Engineer: The target is the antifungal ginkbilobin-like protein from Salvia.

Target sequence: MGILLMVAESSADTTITQWRCNADEYSANDAYAANVEYIEVMLVSVTPNVGYYYNTQSPADTDICYGLATCSAALTNNDCSDCLSAATASAKEICPFKIGAMVHMVDFALRYENYFFY

Starting nanobody sequence: EVQLVESGGGLVQPGGSLTLSCAASGSISSIDTLAWYRQAPGKKRELVAGIDTDGSPLYMDSVKGRFTISRDNAKNSVYLQMNSLRAEDTAVYYCAAVRDVGGLVIIIYWGQGTLVTVSS

Co-folded model of the target and the binder:
Amino acid sequence: MGILLMVAESSADTTITQWRCNADEYSANDAYAANVEYIEVMLVSVTPNVGYYYNTQSPADTDICYGLATCSAALTNNDCSDCLSAATASAKEICPFKIGAMVHMVDFALRYENYFFY
Amino acid sequence: EVQLVESGGGLVQPGGSLTLSCAASGSISSIDTLAWYRQAPGKKRELVAGIDTDGSPLYMDSVKGRFTISRDNAKNSVYLQMNSLRAEDTAVYYCAAVRDVGGLVIIIYWGQGTLVTVSS
Repeated sequence: MGILLMVAESSADTTITQWRCNADEYSANDAYAANVEYIEVMLVSVTPNVGYYYNTQSPADTDICYGLATCSAALTNNDCSDCLSAATASAKEICPFKIGAMVHMVDFALRYENYFFY
Repeated sequence: EVQLVESGGGLVQPGGSLTLSCAASGSISSIDTLAWYRQAPGKKRELVAGIDTDGSPLYMDSVKGRFTISRDNAKNSVYLQMNSLRAEDTAVYYCAAVRDVGGLVIIIYWGQGTLVTVSS
């Protein structure tokens, strides 16, 4: 019940339709770890407020993490935020410490990589 | 165009085993993921297991340890070995092929499904 419990009050379809993990890993102590966390926070917090499509990159000019998120236009702002938060949790479970990860669900998706992909 | 043909469904007793097969054909060179989904009566279709081109599998918690997904790239086929079957595994099982177009855009191709019934 882990992921489903996190979105139990959402009307969004959380069916996983695609996932991808970059084969390379990072350590929790790498600078990149903070950049992934920054990207995940920004994707969750900003995407609902900028039209349900959002791309960004971590702020330093080294070890850059690039992120992209979408939500279905049918979701409320709160549903989009809650669903993307659950998607970051799914990415950590499916792609633990991977340099890049994508989780695509029916109504929302996110991806991060160490290279520009959009 | 991608075509998917499932086989291997049937009636089995609780605790039993089945192997599902799915053969992919058509424009398959760009397919990233092959997967099995299932849909029980009155429920949403749900992911069961998937496998990427490198052979790395993903299993949902409800089937982990009981089901094994495998892929034969030479035959463009994906298999689902289902062991220790339970009544709650009763569903129509669908093969799916996923093409990653880029960014966050995907295209999903579906097979027509094969019925698995777990019943005494």

All structures and binding outcomes here are computed, not measured.

Numbering each chain sequentially, what does L58V in the binder's CDR2 do?

Analyst: It is predicted to destabilize the complex. Binder Leu58 rests against target Trp19, on a strand, and Ile94, in a helix. With valine, no reliable binding arrangement emerges, perhaps because the shorter side chain cannot span those hydrophobic residues. The starting design stays.

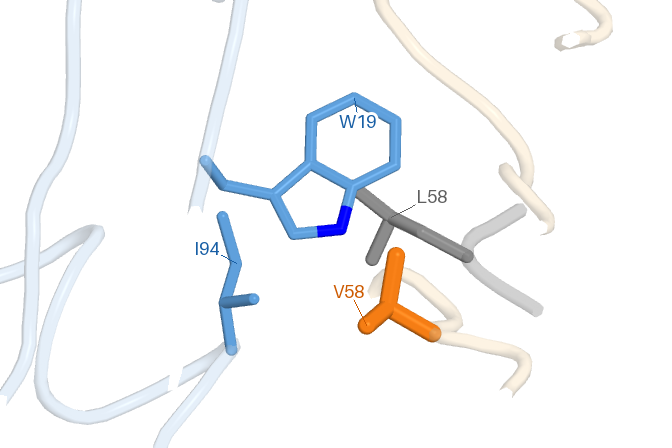
L58V beside target Trp19 and Ile94, with the old side chain gray, the new one orange and target residues blue. Only one of the repeated predictions is pictured each time, with dashes for its possible hydrogen bonds; some don't hold up in repeat predictions, and the text doesn't count them.

Engineer: What about L104F, in CDR3?

Analyst: This swap is also predicted to destabilize the complex. Binder Leu104 nestles among target Leu68, Ala69, Thr70, Met102, Ala109 and Leu110, and its backbone hydrogen-bonds to target His104. The phenylalanine variant's placement is uncertain, but a rigid ring may fit this largely nonpolar patch less well. Leucine stays.

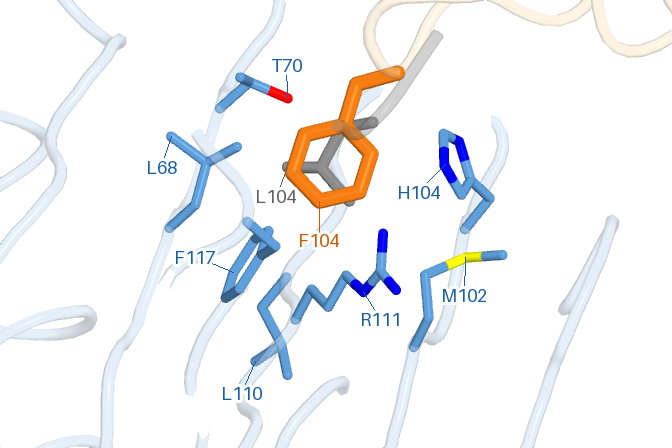
L104F with target residues including Leu68, Thr70, Met102, His104 and Leu110.

Engineer: How does D52N in CDR2 fare?

Analyst: It is predicted to stabilize the complex. Binder Asp52 has no consistent partner, whereas Asn52 lies against target Trp19. A neutral amide is probably easier to bury beside that ring than a charged carboxylate. A salt bridge also appears between binder Lys44 and target Asp13 and may contribute. This variant becomes the best design so far.

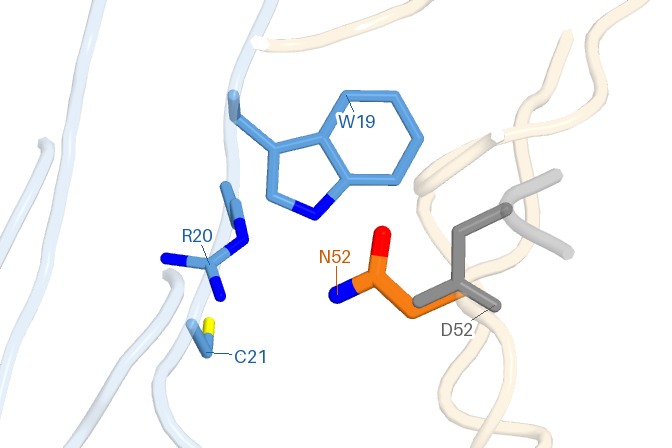
D52N with target Trp19, Arg20 and Cys21.

Engineer: And N52Y at that same position?

Analyst: Tyrosine is predicted to destabilize the complex greatly. Where asparagine meets target Trp19, this variant yields no dependable structure. A likely reading is that the space accepts a compact neutral group but not a bulky ring. The binder keeps Asn52.

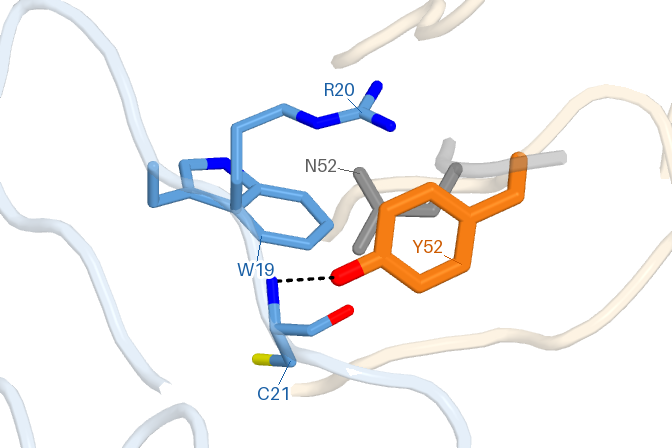
N52Y with target Trp19, Arg20 and Cys21.

Engineer: Back in CDR3, what happens with L104W?

Analyst: A large destabilization is predicted, so leucine remains. In the best design so far, binder Leu104 fills the patch around target Leu68 and Leu110, also touching His104 and Arg111 there. The tryptophan variant cannot be placed with confidence. Together with phenylalanine, it suggests that the site has too little room for aromatic side chains.

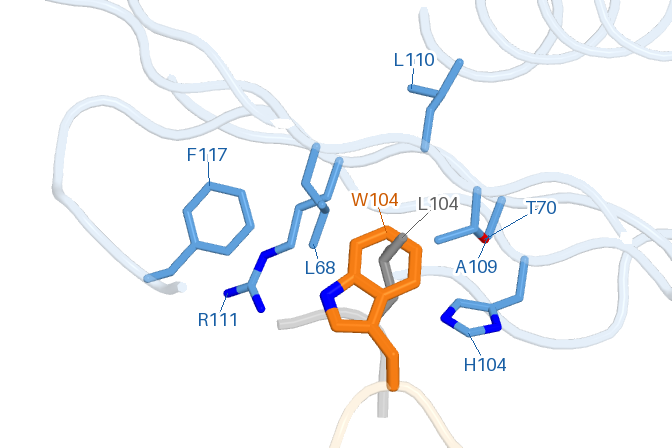
L104W with target residues including Leu68, His104, Leu110, Arg111 and Phe117.

Engineer: What does P57T do in CDR2?

Analyst: The prediction is a more stable complex. Binder Pro57 makes no lasting contact, and Thr57 only grazes target Trp19. Elsewhere, binder Asp100 gains a hydrogen bond to target Gln18, while the bridge from binder Lys44 to target Asp13 disappears. The local contact explains little, though removing proline's backbone constraint may let the loop settle differently. The best design so far now carries D52N/P57T.

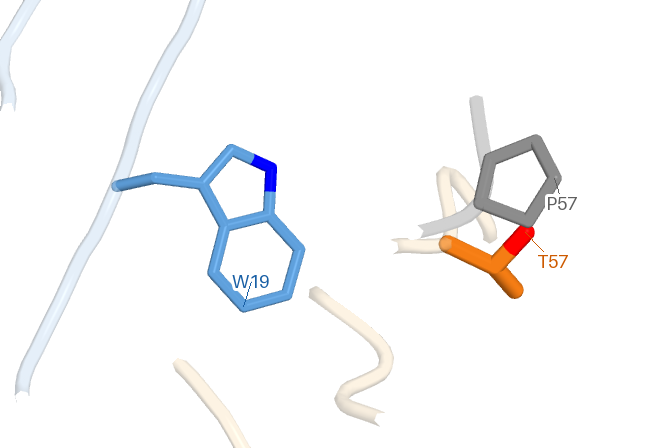
P57T with target Trp19.

Engineer: How about I106L, in CDR3?

Analyst: That is predicted to destabilize the complex. Both side chains lie against target Thr17, Gln18 and His104, but the leucine variant loses the hydrogen bond between binder Asp100 and target Gln18. Moving the side chain's branch point may shift the packing around that glutamine enough to disturb a neighboring interaction. Isoleucine is retained.

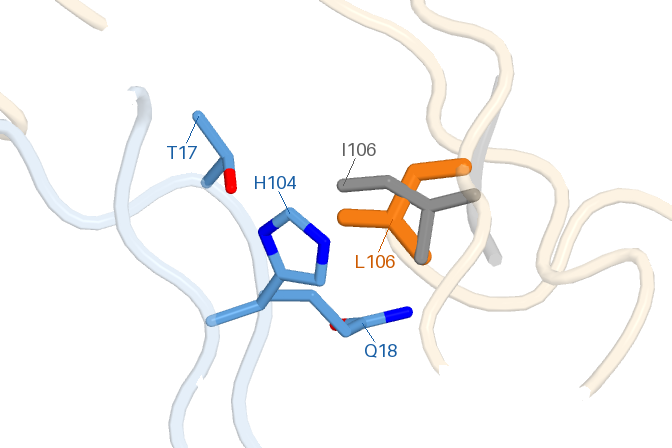
I106L with target Thr17, Gln18 and His104.

Engineer: What is the outcome for G50L in CDR2?

Analyst: The complex is predicted to be far less stable. Binder Gly50 just brushes target Trp19, and the leucine variant has no well-defined bound position. Glycine has no side chain, so it probably leaves room for the tryptophan that leucine would take away. Glycine stays.

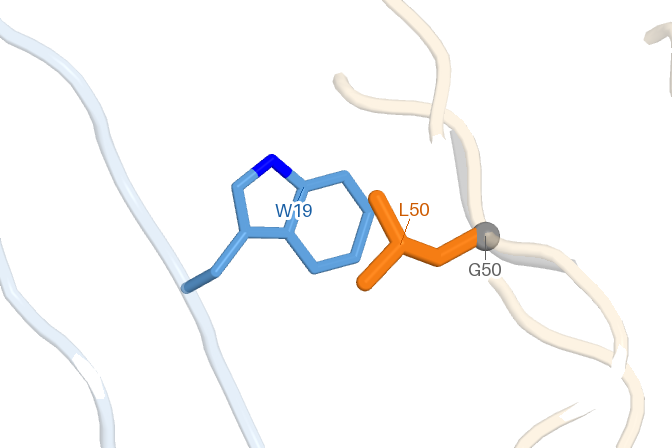
G50L with target Trp19, the variant superimposed on the earlier design's pose.

Engineer: What does L58V do with D52N/P57T in place?

Analyst: Here it is predicted to destabilize the complex severely. Binder Leu58 still spans target Trp19 and Ile94, and valine again leaves the arrangement unresolved. The nearby CDR2 swaps apparently do not make up for its shorter reach, so leucine is kept.

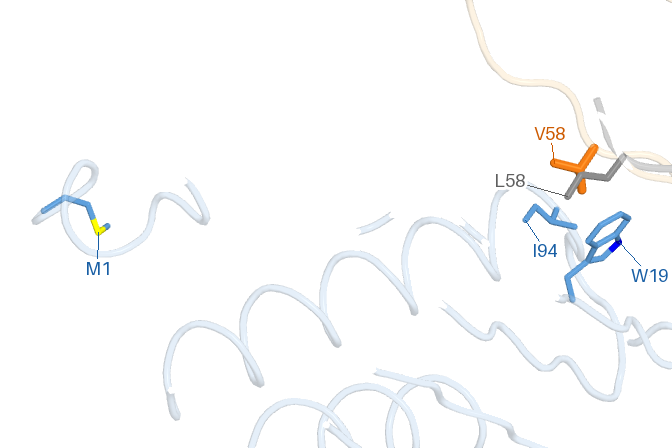
L58V with target Met1, Trp19 and Ile94.

Engineer: And D100E, in CDR3?

Analyst: Glutamate is predicted to stabilize the complex greatly. Binder Asp100 already touches target Gln18 and Arg20, with a hydrogen bond to the former and a salt bridge to the latter. Glu100 preserves all of this and also reaches target Met102. Its extra methylene plausibly adds packing and lets the charge meet its partners more comfortably. The best design so far becomes D52N/P57T/D100E.

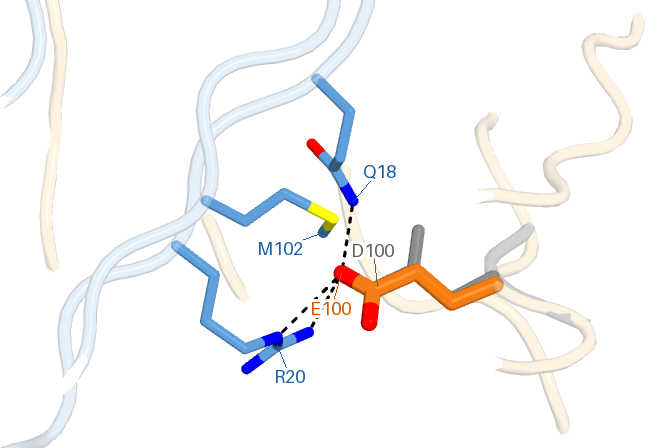
D100E with target Gln18, Arg20 and Met102.

Engineer: How does I106S in the same loop compare?

Analyst: It is predicted to destabilize the complex sharply and is not kept. Binder Ile106 covers target Thr17, Gln18 and His104, while the serine variant gives no trustworthy pose. Although those partners are polar, their carbon atoms offer a packing surface that a small hydroxyl side chain probably cannot cover. With the leucine result, this suggests that both bulk and shape matter.

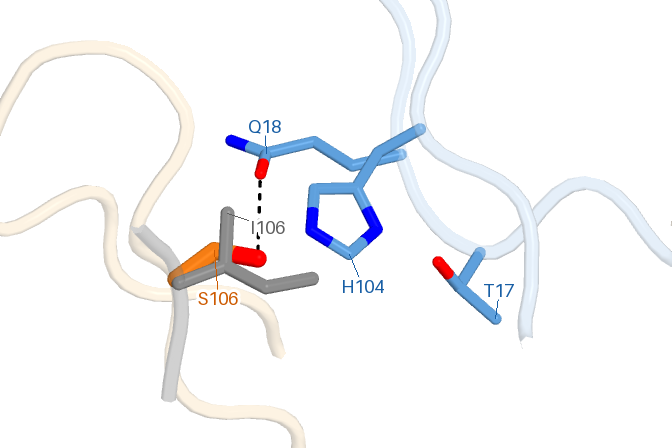
I106S with target Thr17, Gln18 and His104.

Engineer: What about G50H in CDR2?

Analyst: Strong destabilization is predicted, and glycine remains. Its glancing contact with target Trp19 gives way to a variant whose placement is unclear. Histidine and leucine differ in polarity yet fare alike, which points to their added size as the likely problem.

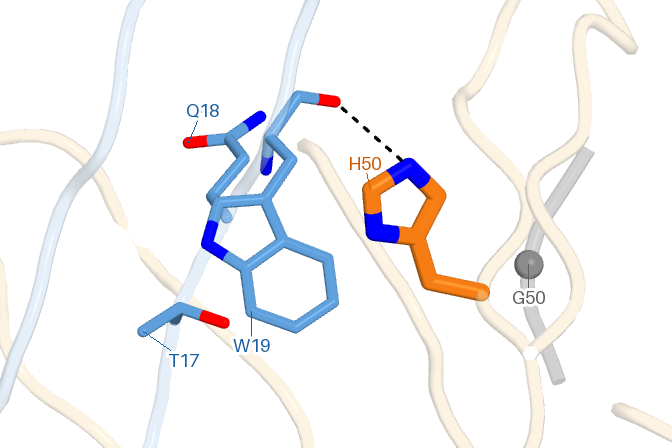
G50H with target Thr17, Gln18 and Trp19.

Engineer: What comes of I108Q in CDR3?

Analyst: It is predicted to leave the stability of the complex essentially unchanged. Isoleucine and glutamine both lean on target Thr17, so this contact seems not to require a strictly hydrophobic side chain. The best design so far keeps Ile108.

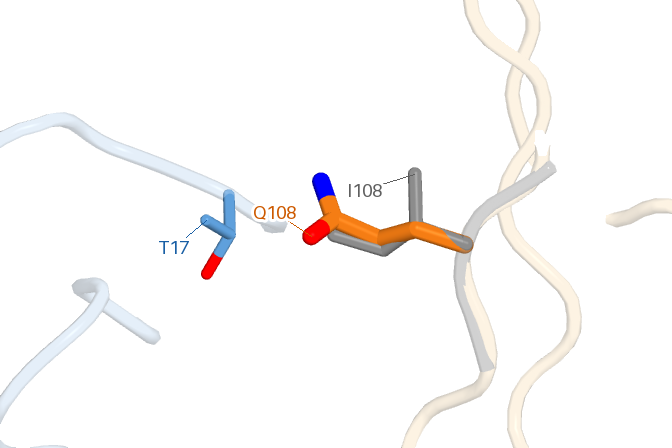
I108Q with target Thr17.

Engineer: And V98S, also in CDR3?

Analyst: Serine there is predicted to destabilize the complex by a wide margin. Binder Val98 sits against target Gln18, whereas Ser98 only skims it and neighboring Thr17. Binder Glu100 also changes partners: it gains a salt bridge to target Arg111 but loses its hydrogen bond and packing with target Gln18, along with its contact with Met102. Valine may support the surrounding network, and the new bridge apparently does not compensate. Valine stays.

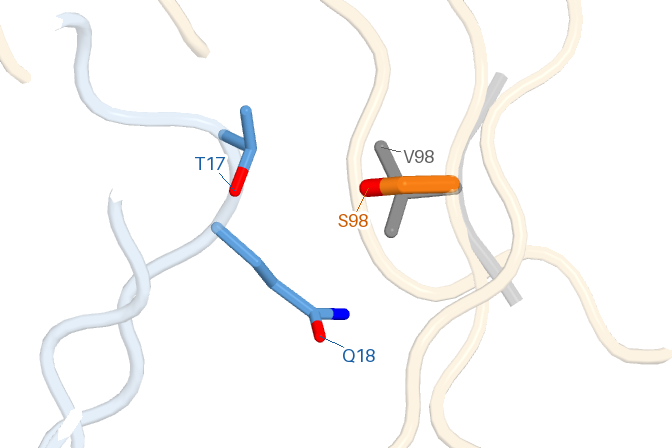
V98S with target Thr17 and Gln18.

Engineer: How does L58F in CDR2 turn out?

Analyst: The swap is predicted to destabilize the complex heavily. In the best design so far, binder Leu58 touches target Ile16 as well as Trp19 and Ile94. The phenylalanine variant settles into no clear arrangement. If valine is too short, phenylalanine may be too broad, so hydrophobicity alone seems insufficient. Leucine is retained.

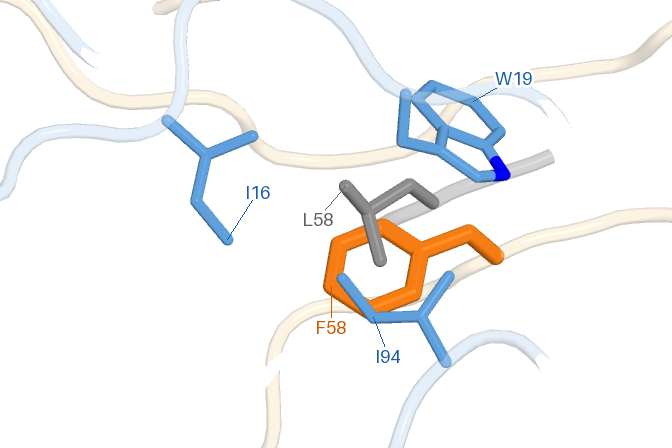
L58F with target Ile16, Trp19 and Ile94.

Engineer: What does L104N do in CDR3?

Analyst: A much less stable complex is predicted, so the swap is dropped. Binder Leu104 contacts target Leu68, Ala69, Met102, Ala109, Leu110 and Arg111, with its backbone hydrogen-bonded to His104. The asparagine variant has no reliable pose. Asparagine resembles leucine in outline, but burying its amide in this mostly nonpolar patch is probably costly. Alongside the aromatic swaps, that suggests a need for both moderate size and hydrophobic character.

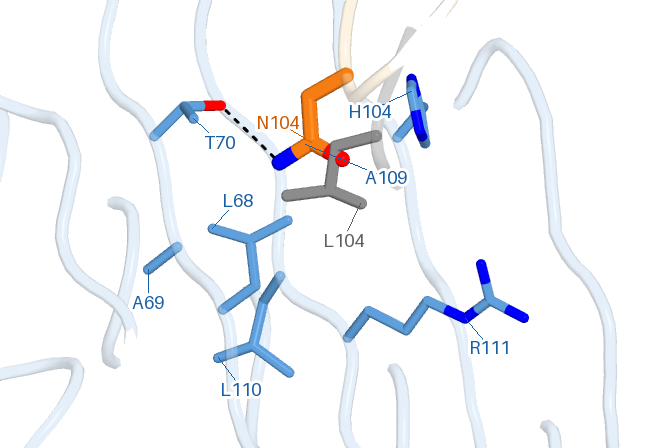
L104N with target residues including Leu68, Ala69, His104, Ala109 and Leu110.

Engineer: Which variant ranks highest overall?

Analyst: D52N/P57T/D100E, which is predicted to stabilize the complex greatly relative to the start and has a confidently modelled interface.

Final nanobody sequence: EVQLVESGGGLVQPGGSLTLSCAASGSISSIDTLAWYRQAPGKKRELVAGINTDGSTLYMDSVKGRFTISRDNAKNSVYLQMNSLRAEDTAVYYCAAVREVGGLVIIIYWGQGTLVTVSS

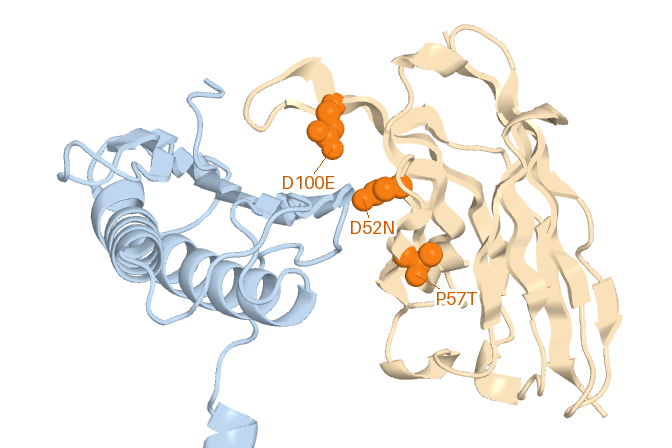
The whole final complex, with the target pale blue, the binder pale orange and the side chains changed by D52N/P57T/D100E as orange spheres.

Engineer: What does this target want from a binder?

Analyst: The predictions favor a close fit along the target's stretch from Thr15 to Arg20, plus a leucine at binder position 104 in the patch around target Leu68, Met102 and Leu110. Other aliphatic binder residues supply much of the packing: Leu58 against target Ile16, Trp19 and Ile94, Val98 against target Gln18, and Ile106 against target Thr17, Gln18 and His104.

Around target Trp19, they favor a binder with glycine at 50, a compact neutral asparagine at 52 and threonine over proline at 57. In the final design, that asparagine also hydrogen-bonds to the tryptophan's backbone. At binder position 100, glutamate is preferred to aspartate, pairing with target Arg20 and Gln18 while reaching Met102.

Further polar contacts appear in both the starting and final designs, though no swap tests them. Binder Asp32 forms a salt bridge with target Arg20, and binder Thr33, Tyr37, Arg45 and Gly103 hydrogen-bond to target Gln18, Ile16, Thr15 and Arg111, respectively.

Binder position 108 tolerates glutamine, but elsewhere the predictions argue against bulk at 50, aromatic rings at 52, 58 or 104, and small polar replacements at 98, 104 or 106. Even valine at 58 or leucine at 106 is disfavored, so the packing residues should match the target in length and branching as well as hydrophobicity.